The target is a putative zinc ribbon domain protein.

Target sequence: MDEMDDLPVCQSCGMPLEDDEMKGTNKDGSRSDDYCFYCFADGAFTRKMTLEEMIQSNIRFLDEWIRSTGIEMTEEEAIEQLREYLPTLKRWKS

Starting nanobody, numbered sequentially rather than by an antibody scheme: QVQLQESGGGLVQAGGSLRLSCAASGTLSGYVKVGWYRQAPGKERELVAGITSSGTTKYADSVKSRFTISRDNAKNTVYLQMNSLKPEDTAVYYCAARLRMFPHIVYWGQGTQVTVSS

A model of the two together, with the target as the first chain:
């Protein structure tokens, strides 16, 4: 069964890592292969947070994303998608 | 609701050309990746070409040099220019797109038939 090719994504917030500019930094200044610049800097997560807090952080961007792209999604749909998706990422795996 | 509408398919003789269009709802900036897939009868769906929001492209070996994927951000449309068509290119062609904010979610169009006659 065919699926679309995957992209590297931030293993904390789920955002695509298309370019090196989107990648966070390790302690030695090199680019992180796993995390984006918002989540990971100087070899550490920029904020301590729970999975639920990360979901709400992503939801804060939802209205702006809808306005800028014109792509519709309800907050309920977005929360449901994030609750299925984020636990699969390295930061949130038990 | 994401909607992807393919167009440009049809019947063409071998050696001919077609341009497929995929019109996406909203702006293309909302999608991190858009791609063309095809499925011939009795075969599995396969990647034909893909383009990322940064402009990086990828092609199946079987279509490299003959097909070109491109995007028009002003029209929110992704194109597949298909040149030097062969009978083995006959398939239903599907547009697929991956959301930027929810990159695990993939949407598919309804498909457009391309038939290449000898």
């Amino acid at each position: 069964m065919d699926e679309m090719d995957d992209l590297p994504v931030c293993q904390s917030c789920g955002m695509p890592l298309e370019d090196d500019e989107m990648k966070g930094t390790n302690k030695d200044g090199s680019r992180s292969d796993d995390y984006c610049f918002y989540c990971f800097a100087d070899g550490a997560f920029t904020r301590k947070m729970t999975l639920e807090e990360m979901i709400q952080s992503n939801i804060r961007f939802l209205d702006e994303w809808i306005r800028s792209t014109g792509i519709e999604m309800t907050e309920e749909e977005a929360i449901e998608q994030l609750r299925e998706y984020l636990p699969t990422l390295k930061r949130w795996k038990s | 609701q994401v909607q992807l509408q393919e167009s440009g398919g049809g019947l063409v003789q071998a050696g001919g050309s077609l341009r497929l269009s995929c019109a996406a709802s909203g702006t293309l900036s909302g999608y991190v990746k858009v791609g063309w897939y095809r499925q011939a009868p009795g075969k599995e769906r396969e990647l034909v070409a893909g383009i990322t929001s940064s402009g990086t492209t990828k092609y199946a070996d079987s279509v490299k040099s003959r097909f070109t994927i491109s995007r028009d951000n002003a029209k929110n449309t992704v194109y597949l220019q298909m040149n030097s068509l062969k009978p083995e290119d006959t398939a239903v062609y599907y547009c697929a797109a991956r959301l930027r904010m929810f990159p695990h979610i993939v949407y598919w169009g309804q498909g457009t038939q391309v038939t290449v006659s000898s």

All structures, and every verdict on binding, are computed rather than measured.

## Variant 1

Is complex formation with the target favoured or disfavoured by V32H/R98F/R100F in the nanobody?

Result: Predicted to be disfavoured, so the starting design remains the incumbent, the best so far. In the binder's CDR3, R98 hydrogen-bonds to the backbone of target M4 and D5 and forms a salt bridge with D6, whereas F98 finds no steady partner. F100 keeps target P16 and gains a backbone hydrogen bond to W65, but loses the salt bridge to E18. In CDR1, H32 also loses contact with target E18. Removing two positive charges beside acidic residues is the likely cost.

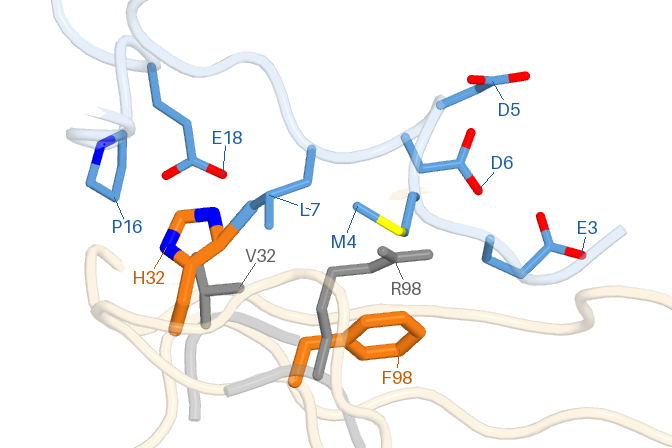
V32H and R98F near target M4, D5, D6, P16 and E18, with old side chains in gray, new ones in orange and target residues in blue. These views use one predicted model apiece and draw its polar contacts as dashes; some don't hold up in repeat predictions, and the text doesn't count them.

## Variant 2

Consider G26D/R100P. Does it raise, lower, or preserve binding to the target?

Result: It lowers predicted binding sharply. Binder G26 in CDR1 only grazes target T69, G70 and I71, while binder R100 rests on target P16 and pairs with E18. The variant cannot be placed reliably, so its contacts are unknown. Proline cannot form that salt bridge and may distort CDR3, though the new aspartate could also contribute.

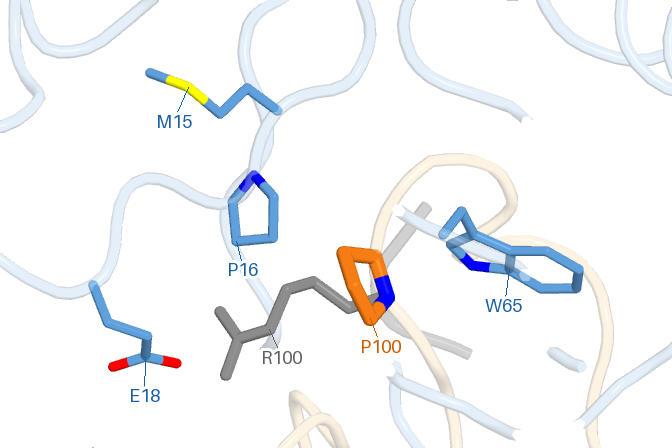
R100P beside target P16, E18 and W65.

## Variant 3

Would ordering S53H/M101L/H104Y give me a better binder than I have now?

Result: No, a much worse one is predicted, with no dependable binding geometry. In the incumbent, S53 in CDR2 hydrogen-bonds to target E18. In CDR3, M101 lies against target F61, L62 and W65, and H104 hydrogen-bonds to target Q81 while touching Y85. Larger side chains may misalign both hydrogen bonds, and branched leucine may fit less well than flexible methionine, but these effects cannot be separated.

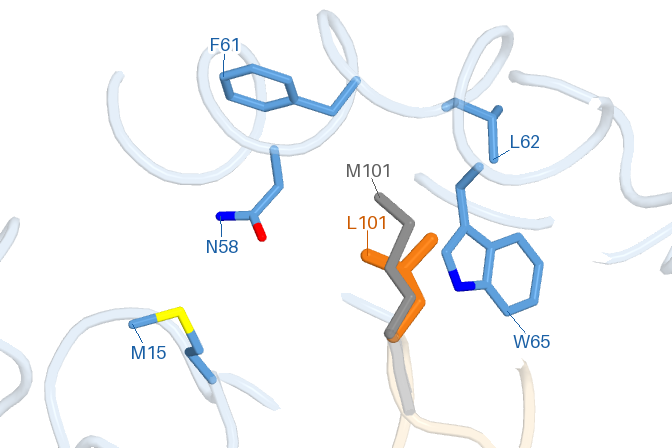
M101L among target N58, F61, L62 and W65.

## Variant 4

Does T27I/A97L/R98K favour or disfavour formation of the complex?

Result: Formation is computed to be disfavoured, and the binder's placement becomes uncertain. Binder T27 in CDR1 touches target T69 and shares a backbone hydrogen bond with it, while A97 in CDR3 scarcely reaches target M4. Lysine keeps the charge of R98 but lacks its branched guanidinium group, so it may struggle to engage target M4, D5 and D6 together. Added bulk at binder position 97 is another possible cause.

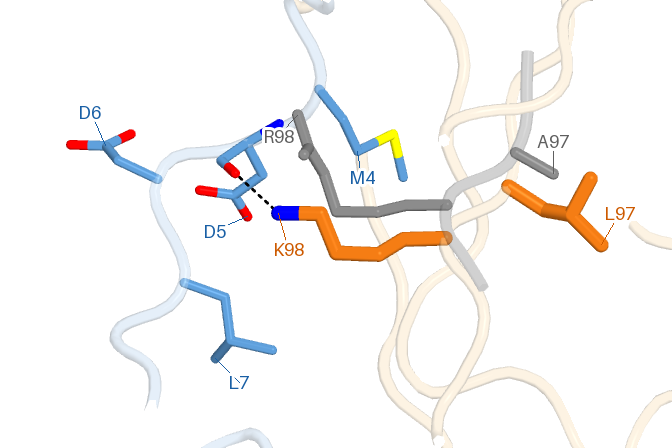
R98K and A97L next to target M4, D5, D6 and L7.

## Variant 5

Consider I105E alone. Is binding raised, lowered, or preserved?

Result: Greatly lowered, according to the prediction. I105 in the binder's CDR3 sits against target Q81, and with glutamate there no reliable complex emerges. This single substitution suggests that the position needs a nonpolar side chain, perhaps because a carboxylate would shed water without gaining a positive partner.

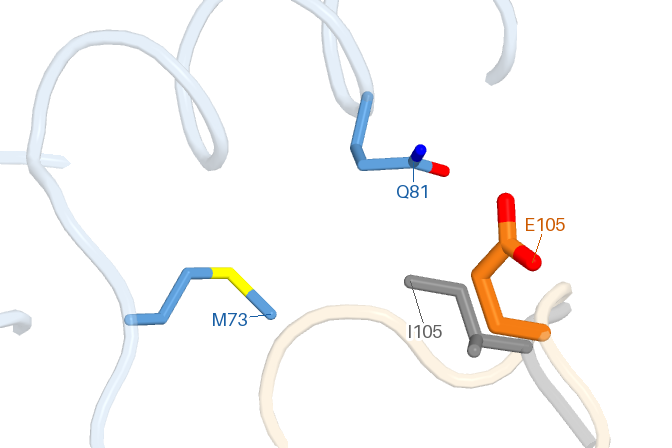
I105E near target M73 and Q81, with the variant laid onto the earlier design's pose.

## Variant 6

If I ordered M101F, would I have a better binder than the incumbent?

Result: No, a worse binder is expected. Binder M101 nestles against target F61, L62 and W65, but the phenylalanine variant has no well-defined position on the target. Both side chains are hydrophobic, so shape probably matters: methionine can bend to fit where a rigid ring cannot.

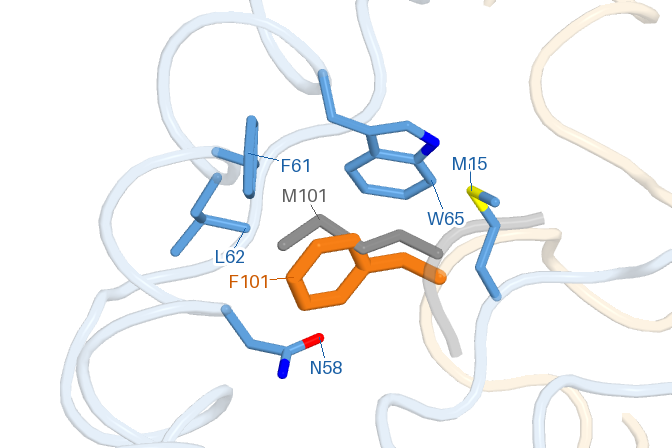
M101F with target F61, L62 and W65.

## Variant 7

Is complex formation favoured or disfavoured by R98N?

Result: Disfavoured in the model. Binder N98 makes no lasting target contact, giving up arginine's hydrogen bonds to the backbone of target M4 and D5 and its salt bridge with D6. In the binder's framework, L47 gains contact with target M4 as Y37 loses it. Asparagine appears too short, and lacks the charge, to hold this acidic stretch.

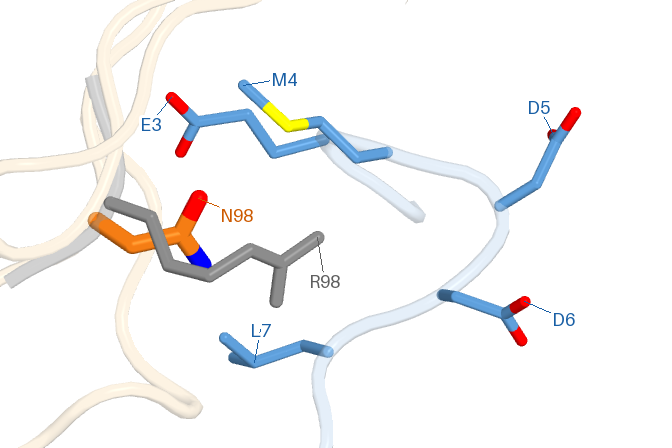
R98N alongside target residues E3 to L7.

## Variant 8

Take F102E/H104K. Does it raise, lower, or preserve binding?

Result: It lowers computed binding by a wide margin, leaving no trustworthy pose. F102 in the binder's CDR3 occupies a hydrophobic patch formed by target L62, M73, A78 and L82, where a charged glutamate is probably costly. Lysine also replaces the H104 ring that meets target Q81 and Y85, so either substitution could be responsible.

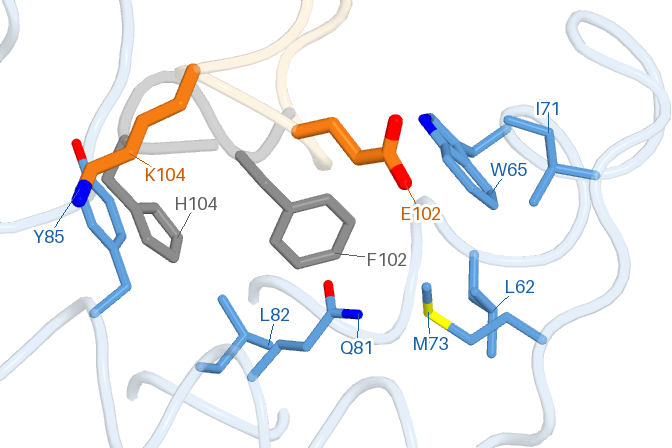
F102E and H104K near target L62, M73, Q81, L82 and Y85.

## Variant 9

Would ordering T27V/P103D get me a better binder?

Result: No, the prediction is a far worse binder whose contacts cannot be assigned. P103 in CDR3 lies against target V9, P16 and Y85. Aspartate would bring charge to that largely nonpolar surface and relax the loop constraint that proline imposes. This seems a likelier cause than T27V, since valine could still make the backbone hydrogen bond to target T69, but neither is tested alone.

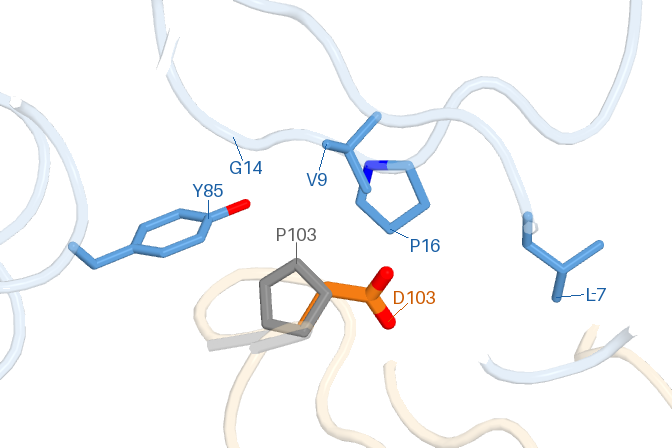
P103D beside target V9, P16 and Y85.

## Variant 10

Is formation of the complex favoured or disfavoured by G26A/T27K?

Result: Predicted to be favoured, and this variant becomes the incumbent. Where binder G26 only brushes the target, A26 packs against target I71. K27 retains both the packing and the backbone hydrogen bond that threonine makes with target T69. The added methyl group may improve the fit, and lysine may suit the target's overall negative charge, although no new salt bridge appears. The gain belongs to the pair.

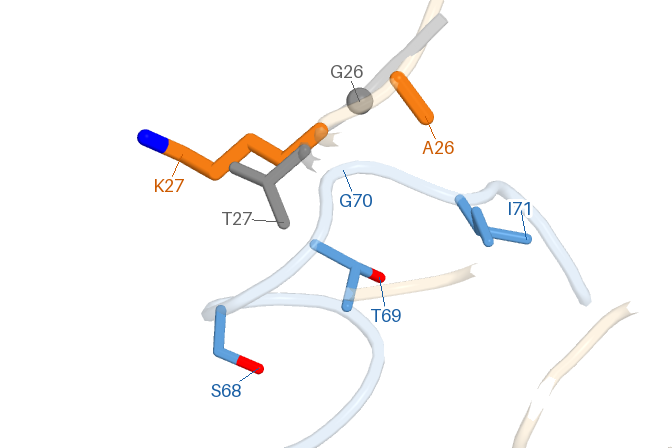
G26A and T27K next to target S68, T69, G70 and I71.

## Variant 11

Consider adding K33A/S54R/I105L. Does it raise, lower, or preserve binding to the target?

Result: It raises predicted binding, and all three substitutions join G26A/T27K in the incumbent. In CDR1, A33 touches target M4 and D5, where lysine touches only M4. In CDR2, R54 lies against target E18, which serine hardly reaches in the previous incumbent. L105 keeps isoleucine's contact with target Q81.

Binder Y37 also gains contact with target M1 and trades its hydrogen bond to the D5 backbone for bonds to those of D2 and M4. Binder V32 and A96 lose target L7 and M4, respectively. The smaller alanine may let the target's N-terminus resettle while arginine complements an acidic loop, but individual contributions are unresolved.

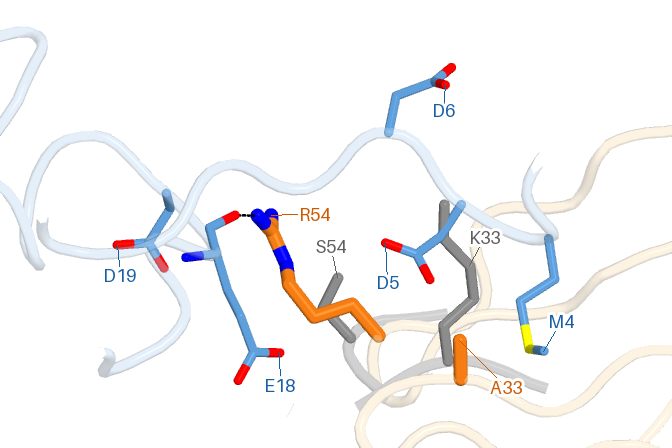
K33A and S54R with target M4, D5, D6, E18 and D19.

## Variant 12

Would R54G/M101F/H104A be a better binder to order than the one I have now?

Result: No, it is predicted to be much worse, and its pose is unresolved. Glycine removes the side chain that meets target E18, and alanine cannot reproduce histidine's hydrogen bond to target Q81 or its ring packing against Y85. M101F, facing target N58, F61, L62 and W65, is already unfavourable alone in the starting design, so several losses probably add up.

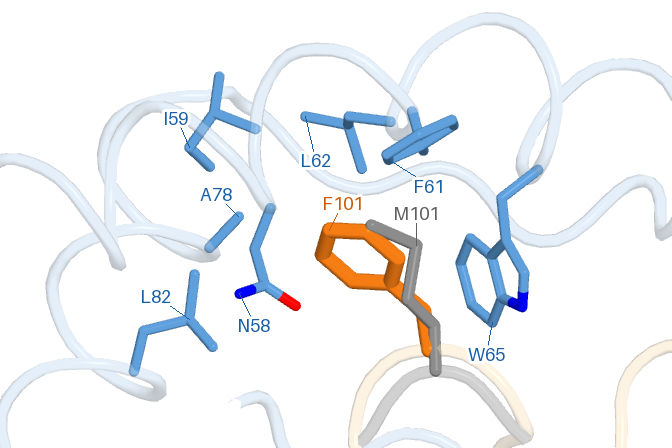
M101F among target N58, F61, L62 and W65.

## Variant 13

Does M101D/F102W favour or disfavour complex formation?

Result: The calculation strongly disfavours it and settles on no clear arrangement. Binder M101 and F102 both contact target L62 and W65, and F102 also reaches target M73, A78, Q81 and L82. Aspartate would put a charge against this mostly hydrophobic surface, and tryptophan may be too large for the space beside it.

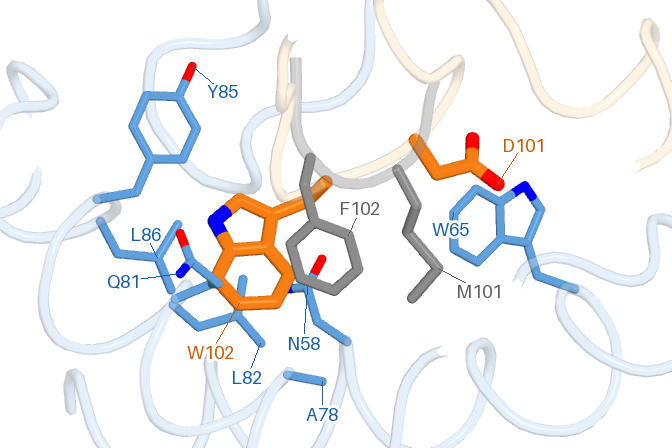
M101D and F102W near target N58, W65, A78 and L82, with the variant laid onto the earlier design's pose.

## Variant 14

Consider M101W/P103F. Is binding to the target raised, lowered, or preserved?

Result: Modelled binding falls steeply. In the incumbent, M101 fits against target N58, F61, L62 and W65, and P103 against target V9 and Y85. The new contacts cannot be read with confidence, but two large rings may crowd these surfaces, and losing proline may change the shape of CDR3.

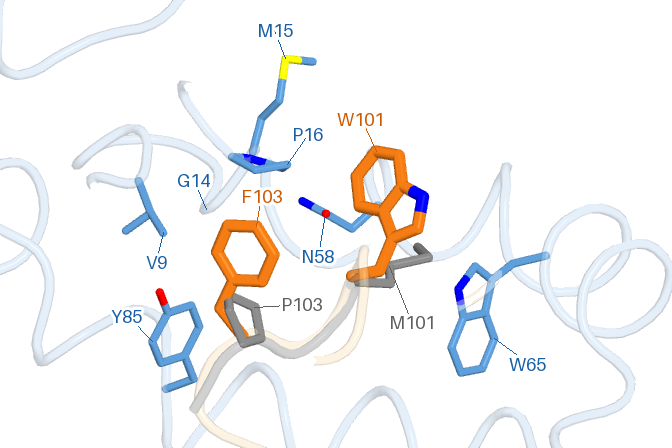
M101W and P103F beside target V9, P16, N58, W65 and Y85.

## Variant 15

Would ordering R100G give me a better binder than the incumbent?

Result: No, a far worse one is expected. The salt bridge from binder R100 to target E18 disappears, and G100 only skims target G14, P16 and W65. Contacts shift elsewhere too: binder L99 replaces Y31 against target I71, for example, and binder Y37 loses target M1. The lost charge pair is a plausible cause, and glycine may also loosen the loop.

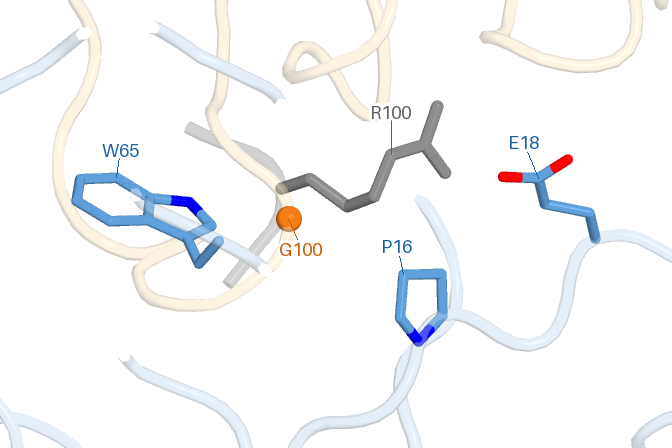
R100G near target P16, E18 and W65.

## Variant 16

Is complex formation with the target favoured or disfavoured by F102L?

Result: Strongly favoured in the prediction, so F102L joins the incumbent. Leucine touches the same target residues as phenylalanine: L62, W65, M73, A78, Q81 and L82. Those contacts alone therefore do not explain the gain. Elsewhere, binder G30 gains a backbone hydrogen bond to target W65, R54 forms a salt bridge with target E18, and R98 packs against target M4. The smaller side chain may let the whole binder seat more closely.

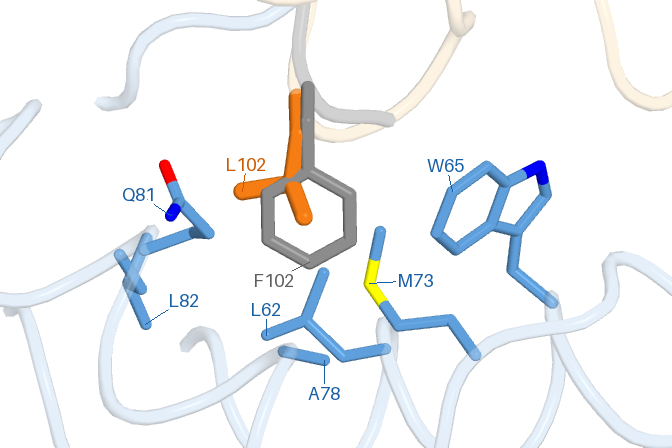
F102L among target L62, W65, M73, A78, Q81 and L82.

## What this target wants

The best design carries G26A/T27K/K33A/S54R/F102L/I105L. It is predicted to bind far better than the starting nanobody, with a confidently modelled interface.

Final sequence: QVQLQESGGGLVQAGGSLRLSCAASAKLSGYVAVGWYRQAPGKERELVAGITSRGTTKYADSVKSRFTISRDNAKNTVYLQMNSLKPEDTAVYYCAARLRMLPHLVYWGQGTQVTVSS

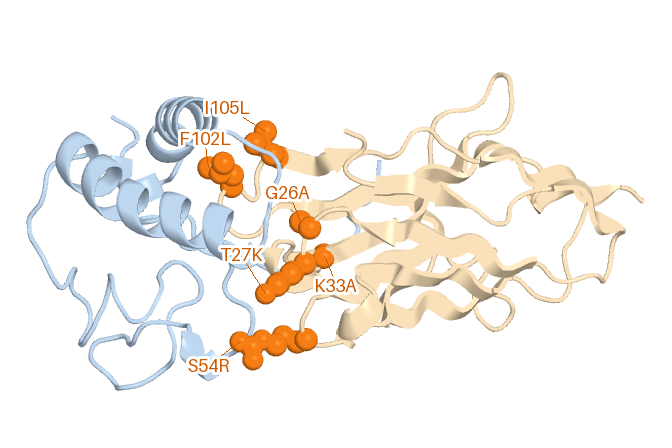
The whole final complex, with the target in pale blue, the binder in pale orange and side chains that differ from the start as orange spheres.

The predictions favour a CDR3 with moderately sized nonpolar side chains: M101 against target W65, L102 in the patch around target L62, M73, A78 and L82, P103 against target V9 and Y85, and leucine or isoleucine at 105 beside target Q81. Binder H104 adds a hydrogen bond to target Q81. Every variant replacing P103 or H104 fares much worse, though always alongside other substitutions.

Around this core, they favour arginines facing the target's acidic loops: R98 towards target D5 and D6, and R100 and R54 towards target E18. Small alanines at binder positions 26 and 33 and lysine at 27 also fit, although these, like R54 and L105, are supported only in combination.

The predictions argue against removing R98 or R100, against acidic residues at binder positions 101, 102, 103 or 105, and against aromatic bulk at 101. In the hydrophobic core, fit appears to matter more than size.